# Side-chain replacements in a minibinder for a bacterial heme-binding protein

The target was a heme-binding protein from a BD1-7 clade bacterium, possibly a single domain of it. Its site was a largely helical surface, rich in nonpolar side chains and bordered by polar and charged ones.

Target sequence: MDIINRPQIGYRSALALVDAALTTAEAMGIQICACVVDVSGRVVAQATMNNAPHIAEELCLRKARTALLGISSAQFAEAVGSTGSIAQSMLHVDLTLLGGGLPILVDSISVGAFAVGGATVDQDVECANRALAQLLSE

Starting binder, 85 residues: SADFMERFLRKYIKHLRKIADKYDGDVKEAYEEARKALLEIIKEIREAHDKGELDPKKILKILKKVIPIAKKFFDVVDEAEAKNN

Backbone model:
């Protein structure tokens, strides 16, 4: 039987990243959900701030899964570049056109993805970028 | 990333097929053209991955090729919808 090994983010780092996102969100004065998924799209860690919008969890998960492409969900949205039938077709294959999802790369290898959802798209992107940068600098 | 991109594109081909199954010849021909083109993109992704060249810049370049393929198919679908109305 042929098998492969695939590196994935560990749960301790996933929890640390979620914590960094929530701490960053507090400093920004926003209410969000933060989510880390493994390379299969399974949730490894997730937390939702008490006043985050009800939809934040679903948006956060879709953004993280979109970033498993190996680019941010903002970059994916820019690449699609349009609305209408093409944009709708992407939703049918469970991808989102909302920024706030980031690939987690170690030596250019995707080990999972991370996202922030619940504020404005620009705030979600800023929060996600700051949290991931903080984790990677440790 | 290559595995996820291939999975996405194969799901997308299946989605376009489901749309095309609701129409006649012109849309079905457009589907076959789109399927062929998307399968070539999957091949390009695999080749880039095997060479260690599948970085974010390359991923974006490849994904941007999907858009005109999808547009061409949906233009034919839109024409078929106009005829049926």
């Amino acid at each position: 039987m042929d098998i492969i090994n695939r590196p994935q983010i560990g749960y301790r780092s996933a929890l640390a990243l979620v914590d960094a996102a929530l701490t960053t969100a507090e400093a920004m004065g926003i209410q969000i959900c933060a989510c880390v998924v493994d390379v299969s799209g399974r949730v490894v860690a997730q937390a939702t701030m008490n006043n985050a919008p009800h939809i934040a969890e679903e948006l956060c998960l879709r953004k993280a899964r979109t970033a498993l492409l190996g680019i941010s969900s903002a970059q994916f949205a820019e690449a699609v570049g349009s609305t209408g039938s093409i944009a709708q077709s992407m939703l049918h294959v469970d991808l989102t056109l909302l920024g706030g999802g980031l690939p987690i790369l170690v030596d250019s290898i995707s080990v999972g993805a991370f996202a922030v959802g619940g504020a404005t798209v620009d705030q979600d992107v800023e929060c996600a970028n700051r949290a991931l940068a903080q984790l990677l600098s440790e | 990333s290559a595995d996820f991109m291939e999975r996405f594109l194969r799901k997308y081909i299946k989605h376009l097929r489901k749309i095309a199954d609701k129409y006649d010849g012109d849309v079905k021909e457009a589907y076959e053209e789109a399927r062929k083109a998307l399968l070539e993109i999957i091949k390009e992704i695999r080749e880039a991955h095997d060479k260690g060249e599948l970085d974010p810049k390359k991923i974006l370049k490849i994904l941007k090729k999907v858009i005109p393929i999808a547009k061409k198919f949906f233009d034919v679908v839109d024409e078929a919808e106009a005829k049926n109305n």

Every structure and outcome here was computed, and none was measured in an experiment.

The binder's first helix lay against target L68, L69 and S89 through L95. Its third helix ran from target G70 and I71 past A79 to I86 and S89. Each candidate was built on the running best, initially the starting binder, and compared with it.

## F4L + K64N

Engineered into the running best, F4L + K64N was predicted to loosen binding sharply. Binder F4 had rested on target L68, L69 and L95, and binder K64 on target A79. The candidate had no reliable docked arrangement, so its contacts could not explain the loss.

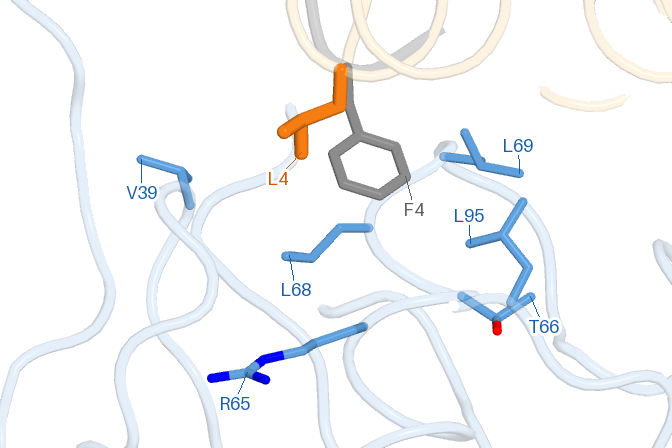
F4L near target L68, L69 and L95, with the old side chain gray, the new one orange and target residues blue. Here and below, any dashes link polar atoms that lie close in one sampled model; a bond that most other predictions lack is treated as absent in the text.

## I67W + D78T

I67W + D78T: a worse binder, as modelled. Tryptophan kept the isoleucine's contacts with target V80 and I86 and added F76 and M90, but binder F74 left target S89. Its bulk may have shifted the third helix. Binder D78 had only grazed target S85, and threonine made no lasting contact.

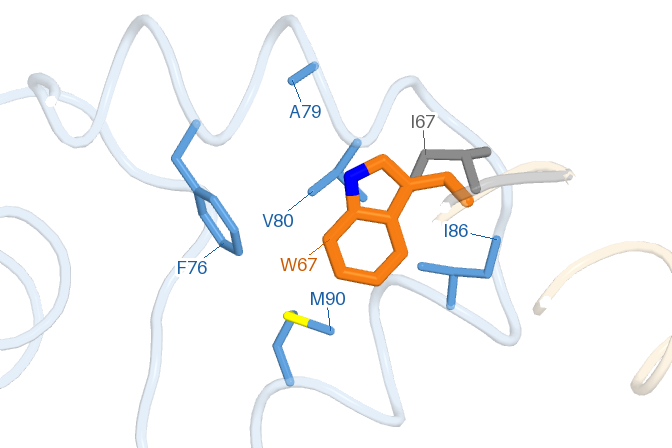
I67W among target F76, V80, I86 and M90.

## F8D + F74M

Assessed together, F8D + F74M was expected to underperform the running best by far. No dependable pose emerged. Binder F8 had sat among target L69, M90, V93 and L95, where burying a charge would probably be costly. Binder F74, against target S85, I86 and S89, changed too and may have contributed.

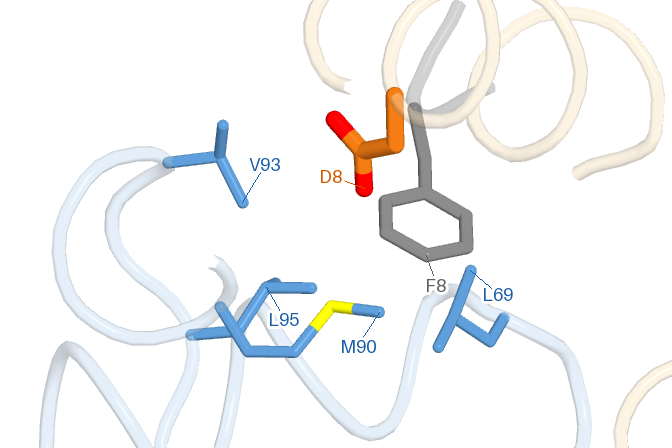
F8D beside target L69, M90, V93 and L95.

## P56A + L63V

Introduced into the running best, P56A + L63V tightened predicted binding, and both replacements were carried forward. Binder L63 had only brushed target L69, I71 and F76, whereas valine settled against F76 and A79, suggesting that a compact, branched side chain fitted better. Binder position 56 skimmed target G70 and I71 both before and after.

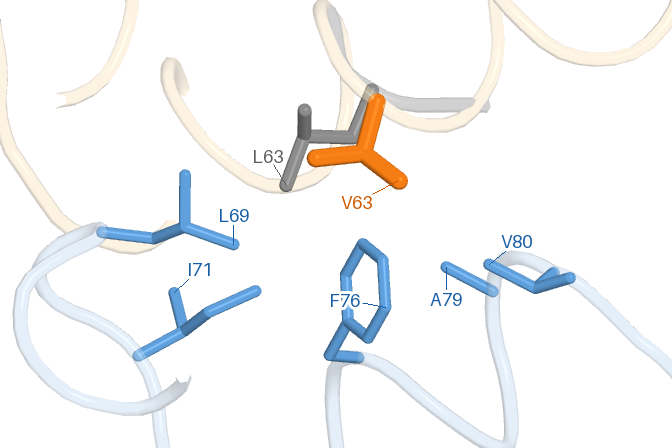
L63V near target I71, F76 and A79.

## Y12L + A56P

Y12L + A56P: a weaker binder in the prediction. Binder Y12 had hydrogen-bonded to target S89 and pressed against S89, M90 and V93. Leucine, shorter and without a hydroxyl, hardly reached them, and a new hydrogen bond from binder H15 to target S89 evidently did not compensate. The restored proline remained peripheral.

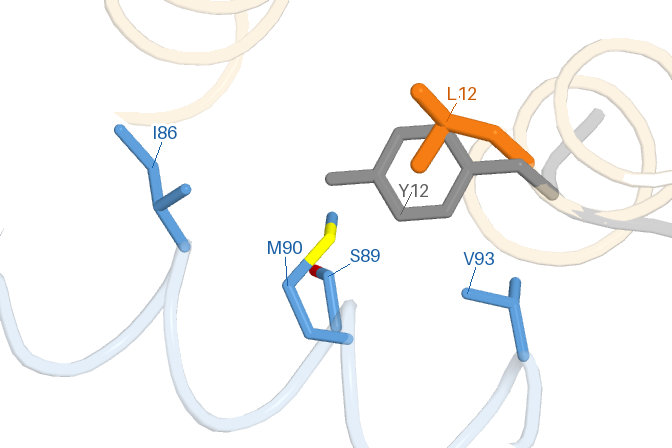
Y12L facing target S89, M90 and V93.

## K11M + F74L

On assessment, K11M + F74L was predicted to fall short of the running best. Methionine kept the lysine's contact with target V93 but gave up its charge near target D94. Leucine retained target S85 and I86 but missed S89, and binder A70 lost target I86. Thinner coverage by the third helix may have mattered.

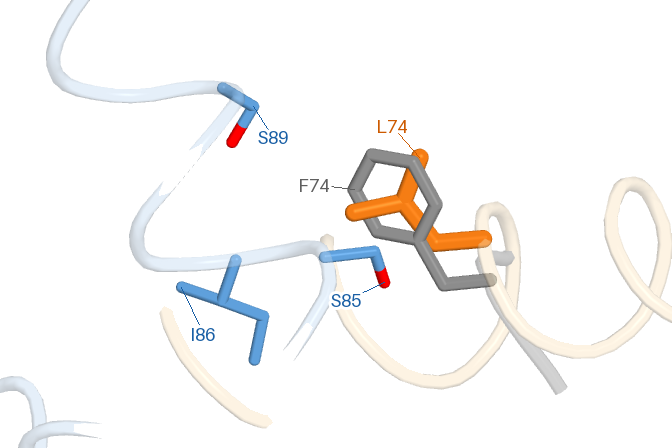
F74L alongside target S85, I86 and S89.

## I59T + L60H

Built into the running best, I59T + L60H weakened modelled binding. Binder I59 had covered target L69, G70 and I71, but threonine reached only I71. Histidine kept target Q75 and traded I71 for A79 and a hydrogen bond to E78. That bond apparently did not repay the lost nonpolar packing.

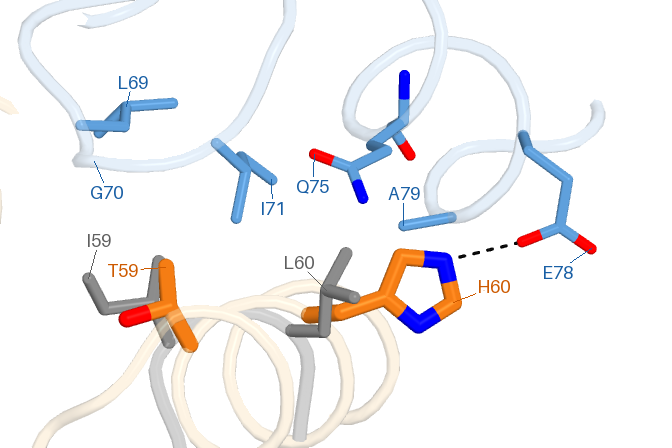
L60H and I59T near target L69, I71, Q75 and E78.

## F4Y + K64L

F4Y + K64L: a poorer binder, by computation. Tyrosine lay against target R65 and L68, giving up the phenylalanine's contacts with L69 and L95, perhaps because its hydroxyl preferred more polar surroundings. Leucine at binder position 64 met target A79 as lysine had.

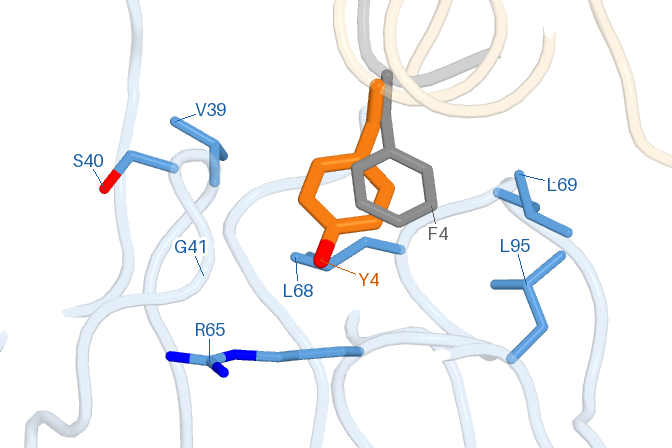
F4Y near target R65, L68, L69 and L95.

## A56G + A70E

Once assessed, A56G + A70E trailed the running best by a wide predicted margin. Glutamate, like the alanine before it, touched target I86, but it put a charge against a nonpolar side chain, and binder F74 lost that contact. Glycine scarcely met target I71 and may have made the third helix less stable.

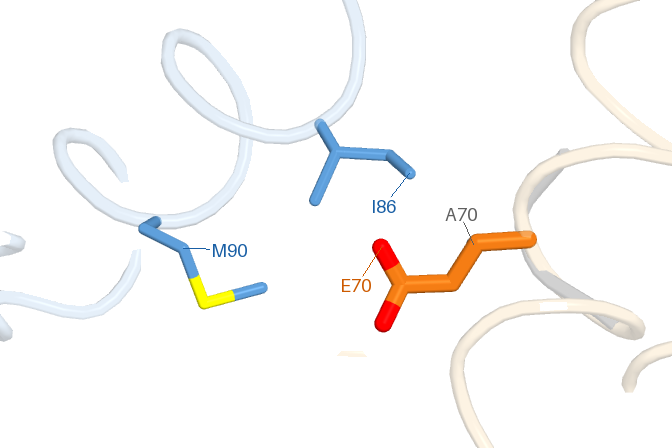
A70E beside target I86 and M90.

## F4L + A70F

Added to the running best, F4L + A70F greatly loosened computed binding. Leucine kept target L68 but lost L69 and L95. Phenylalanine at binder position 70 reached past target I86 to M90, while binder F8 lost M90, which suggested that the new ring crowded an existing contact.

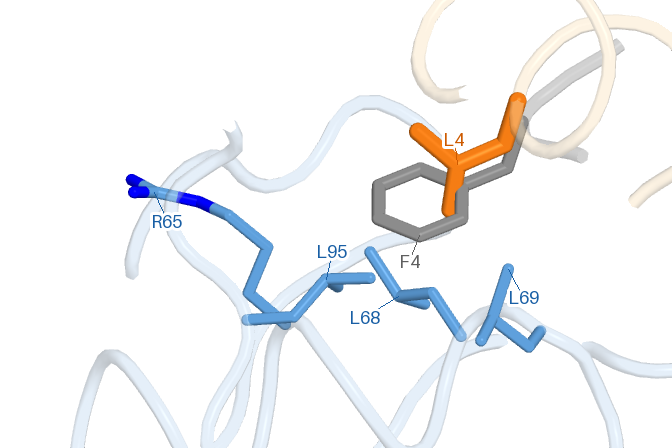
F4L with target R65, L68, L69 and L95.

## F4L + L60Q

F4L + L60Q: a much worse binder, according to the prediction. Leucine again held only target L68. Glutamine preserved the contacts with target I71 and Q75, though with a more polar side chain, and binder F74 slipped off target I86. The recurring losses cast suspicion on F4L, although it was never tested alone.

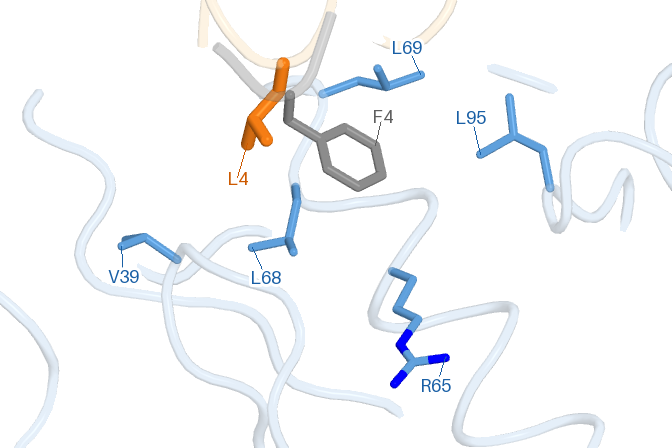
F4L near target V39, L68, L69 and L95.

## I42V + L60I

Assessed as a pair, I42V + L60I was predicted to outperform the running best, and both replacements were kept. Binder position 42, in the second helix, had no persistent target contact before or after. Isoleucine at binder position 60 met target I71 and Q75 just as leucine had. The contacts left the gain unexplained.

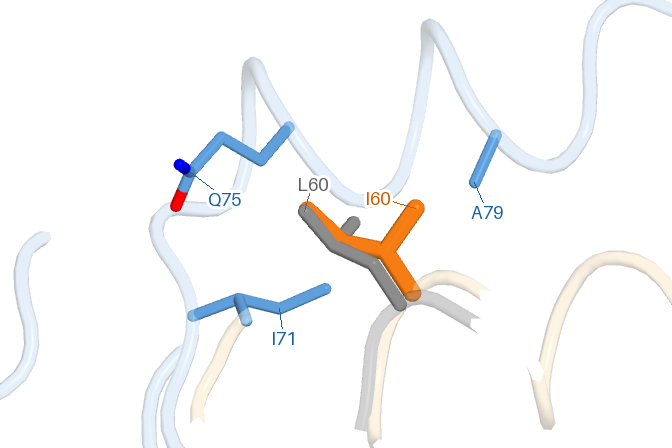
L60I against target I71, Q75 and A79.

## S1K + K71I

Engineered into the running best, S1K + K71I was expected to weaken binding severely. At the binder's N terminus, lysine added target G70 and S110 to the serine's contact with L69. Isoleucine packed against target I86, which binder K71 had only grazed, but binder I67 and A70 both lost it. The new contact may have displaced more useful ones.

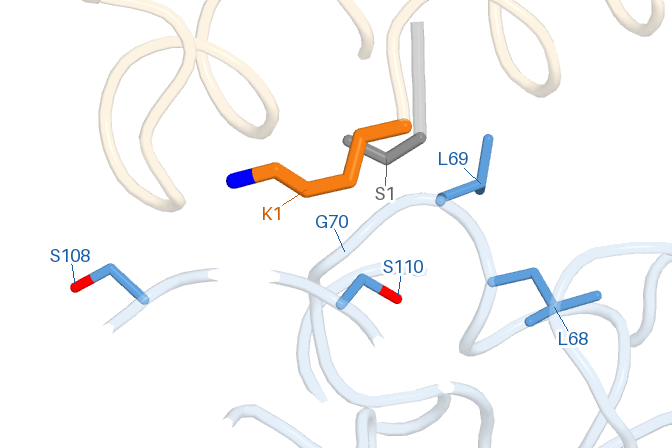
S1K near target L69, G70 and S110.

## D3P + V63L

D3P + V63L: a worse binder in the model. Proline still touched target R6 but could not form the aspartate's salt bridge with it. Leucine at binder position 63 kept target F76 and lost A79, consistent with valine fitting better. Either change could have caused the decline.

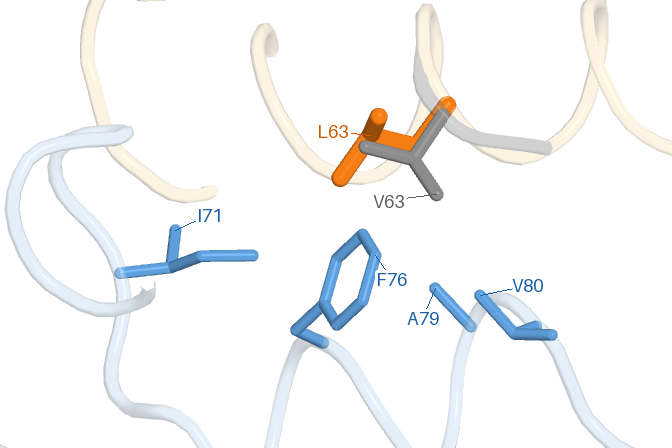
V63L facing target F76, A79 and V80.

## I59S + I60N

When assessed, I59S + I60N fell far below the running best in predicted binding. Serine lost target I71, keeping G70, and asparagine lost Q75, keeping I71. Binder V63 and K64 left target A79, and binder A70 left target I86. Binder S1 and R7 gained hydrogen bonds to the target backbone at V39 and S40, respectively, but these seemingly could not replace the third helix's packing.

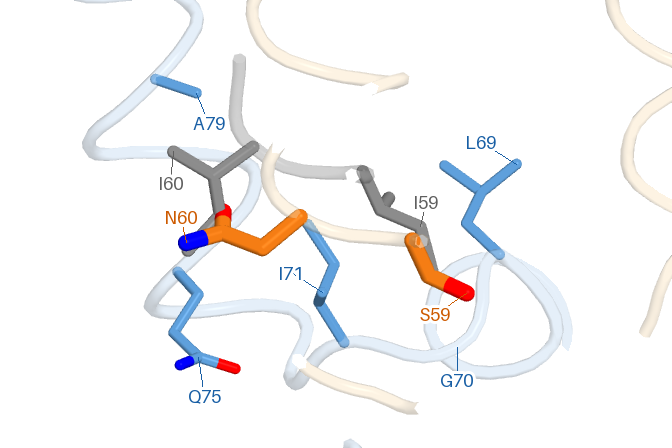
I59S and I60N near target G70, I71 and Q75.

## Y12S + F74W

Placed in the running best, Y12S + F74W loosened modelled binding considerably. Serine lost the tyrosine's hydrogen bond to target S89 and its packing, only brushing V93. Tryptophan kept target S85 but lost I86 and S89. One side chain was probably too short, and the other too bulky to seat well.

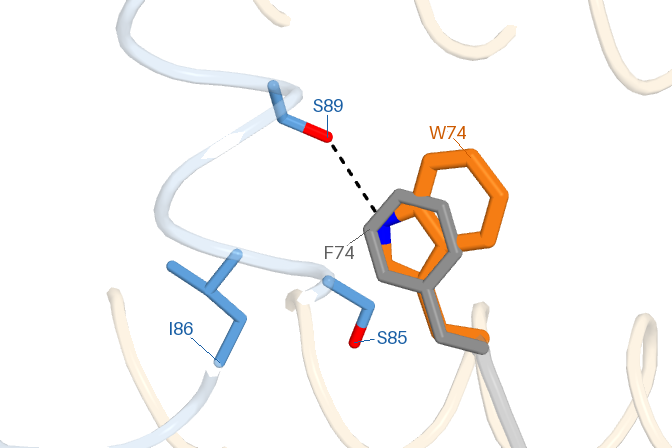
F74W beside target S85, I86 and S89.

## A56S + V63Y

A56S + V63Y: a far weaker binder, as computed. Tyrosine kept target F76 but exchanged A79 for L69, and binder F4 lost target L95. The large ring may have disturbed the seating of both interface helices. Serine at binder position 56 stayed marginal, just skimming target I71.

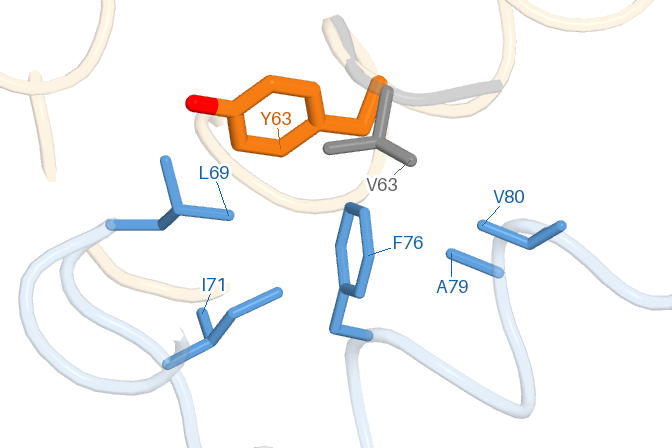
V63Y among target L69, F76 and A79.

## I59Y + I60L

Assessed next, I59Y + I60L was predicted to underperform the running best badly. Tyrosine kept target G70 but swapped I71 for L69, and leucine lost Q75. Binder V63 and K64 both left target A79. Despite new contacts, including a hydrogen bond from binder R7 to the backbone of target S40, the third helix appeared less well seated.

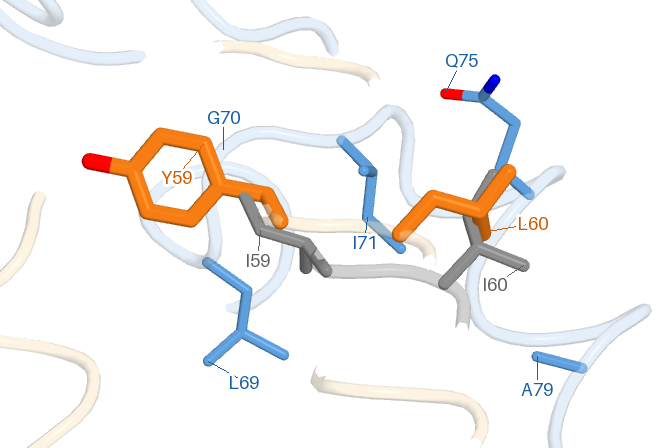
I59Y and I60L near target L69, G70, I71 and Q75.

## F4A + H15L

Engineered into the running best, F4A + H15L tightened predicted binding, and both replacements were retained. Leucine kept the histidine's contacts with target S89 and H92 and added V93, plausibly extending the nonpolar interface. Alanine lost target L95 but held L68 and L69, so a ring was not essential at binder position 4. Neither replacement could be credited alone.

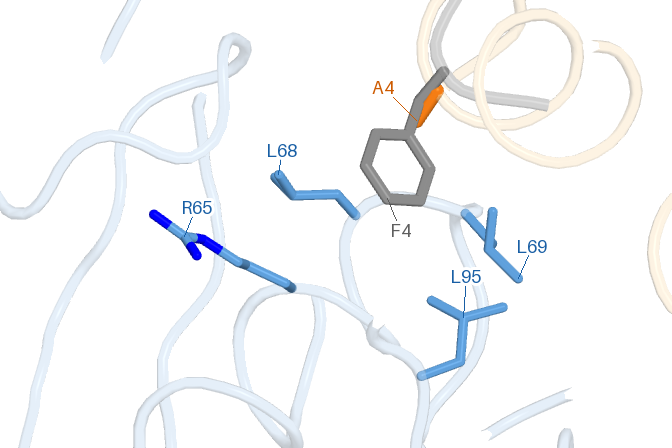
F4A near target L68, L69 and L95.

## The final design

The best design overall carried F4A + H15L + I42V + P56A + L60I + L63V. It had a confidently modelled interface and was predicted to bind far better than the starting binder.

Final sequence: SADAMERFLRKYIKLLRKIADKYDGDVKEAYEEARKALLEIVKEIREAHDKGELDAKKIIKIVKKVIPIAKKFFDVVDEAEAKNN

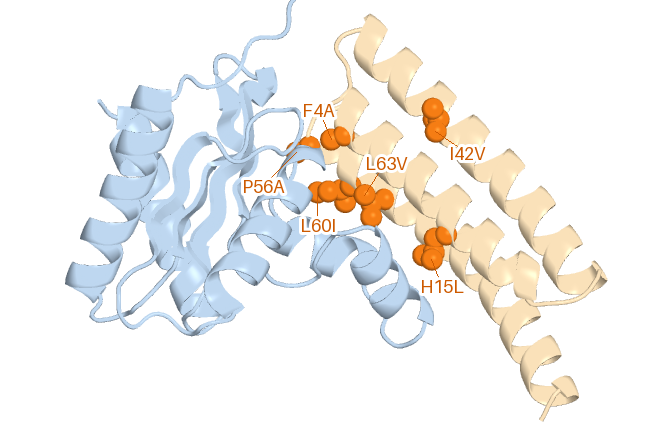
The whole final complex, with the target pale blue, the binder pale orange and side chains that differ from the start as orange spheres.

## What the target wanted from a binder

Because replacements came in pairs, these preferences remained inferences. On the binder's first helix, the predictions favored nonpolar F8 among target L69, M90, V93 and L95, and Y12 for both packing and a hydrogen bond to target S89. Binder L15 extended that patch, and A4 sufficed beside target L68 and L69. At the rim, binder D3 and K11 formed salt bridges with target R6 and D94.

On the third helix, the predictions favored closely fitted nonpolar side chains: binder I59 and I60 over target I71, V63 against target F76 and A79, I67 against target V80 and I86, a small A70 against target I86, and F74 against target S85 and S89.

They disfavored charge at binder positions 8 and 70, polar residues at 59 and 60, shorter side chains at 12, and leucine or tyrosine at 4. Large rings at 59, 63, 67 and 70, and tryptophan at 74, also accompanied weaker predicted binding. A new contact was no assurance of improvement, especially when neighboring residues lost theirs.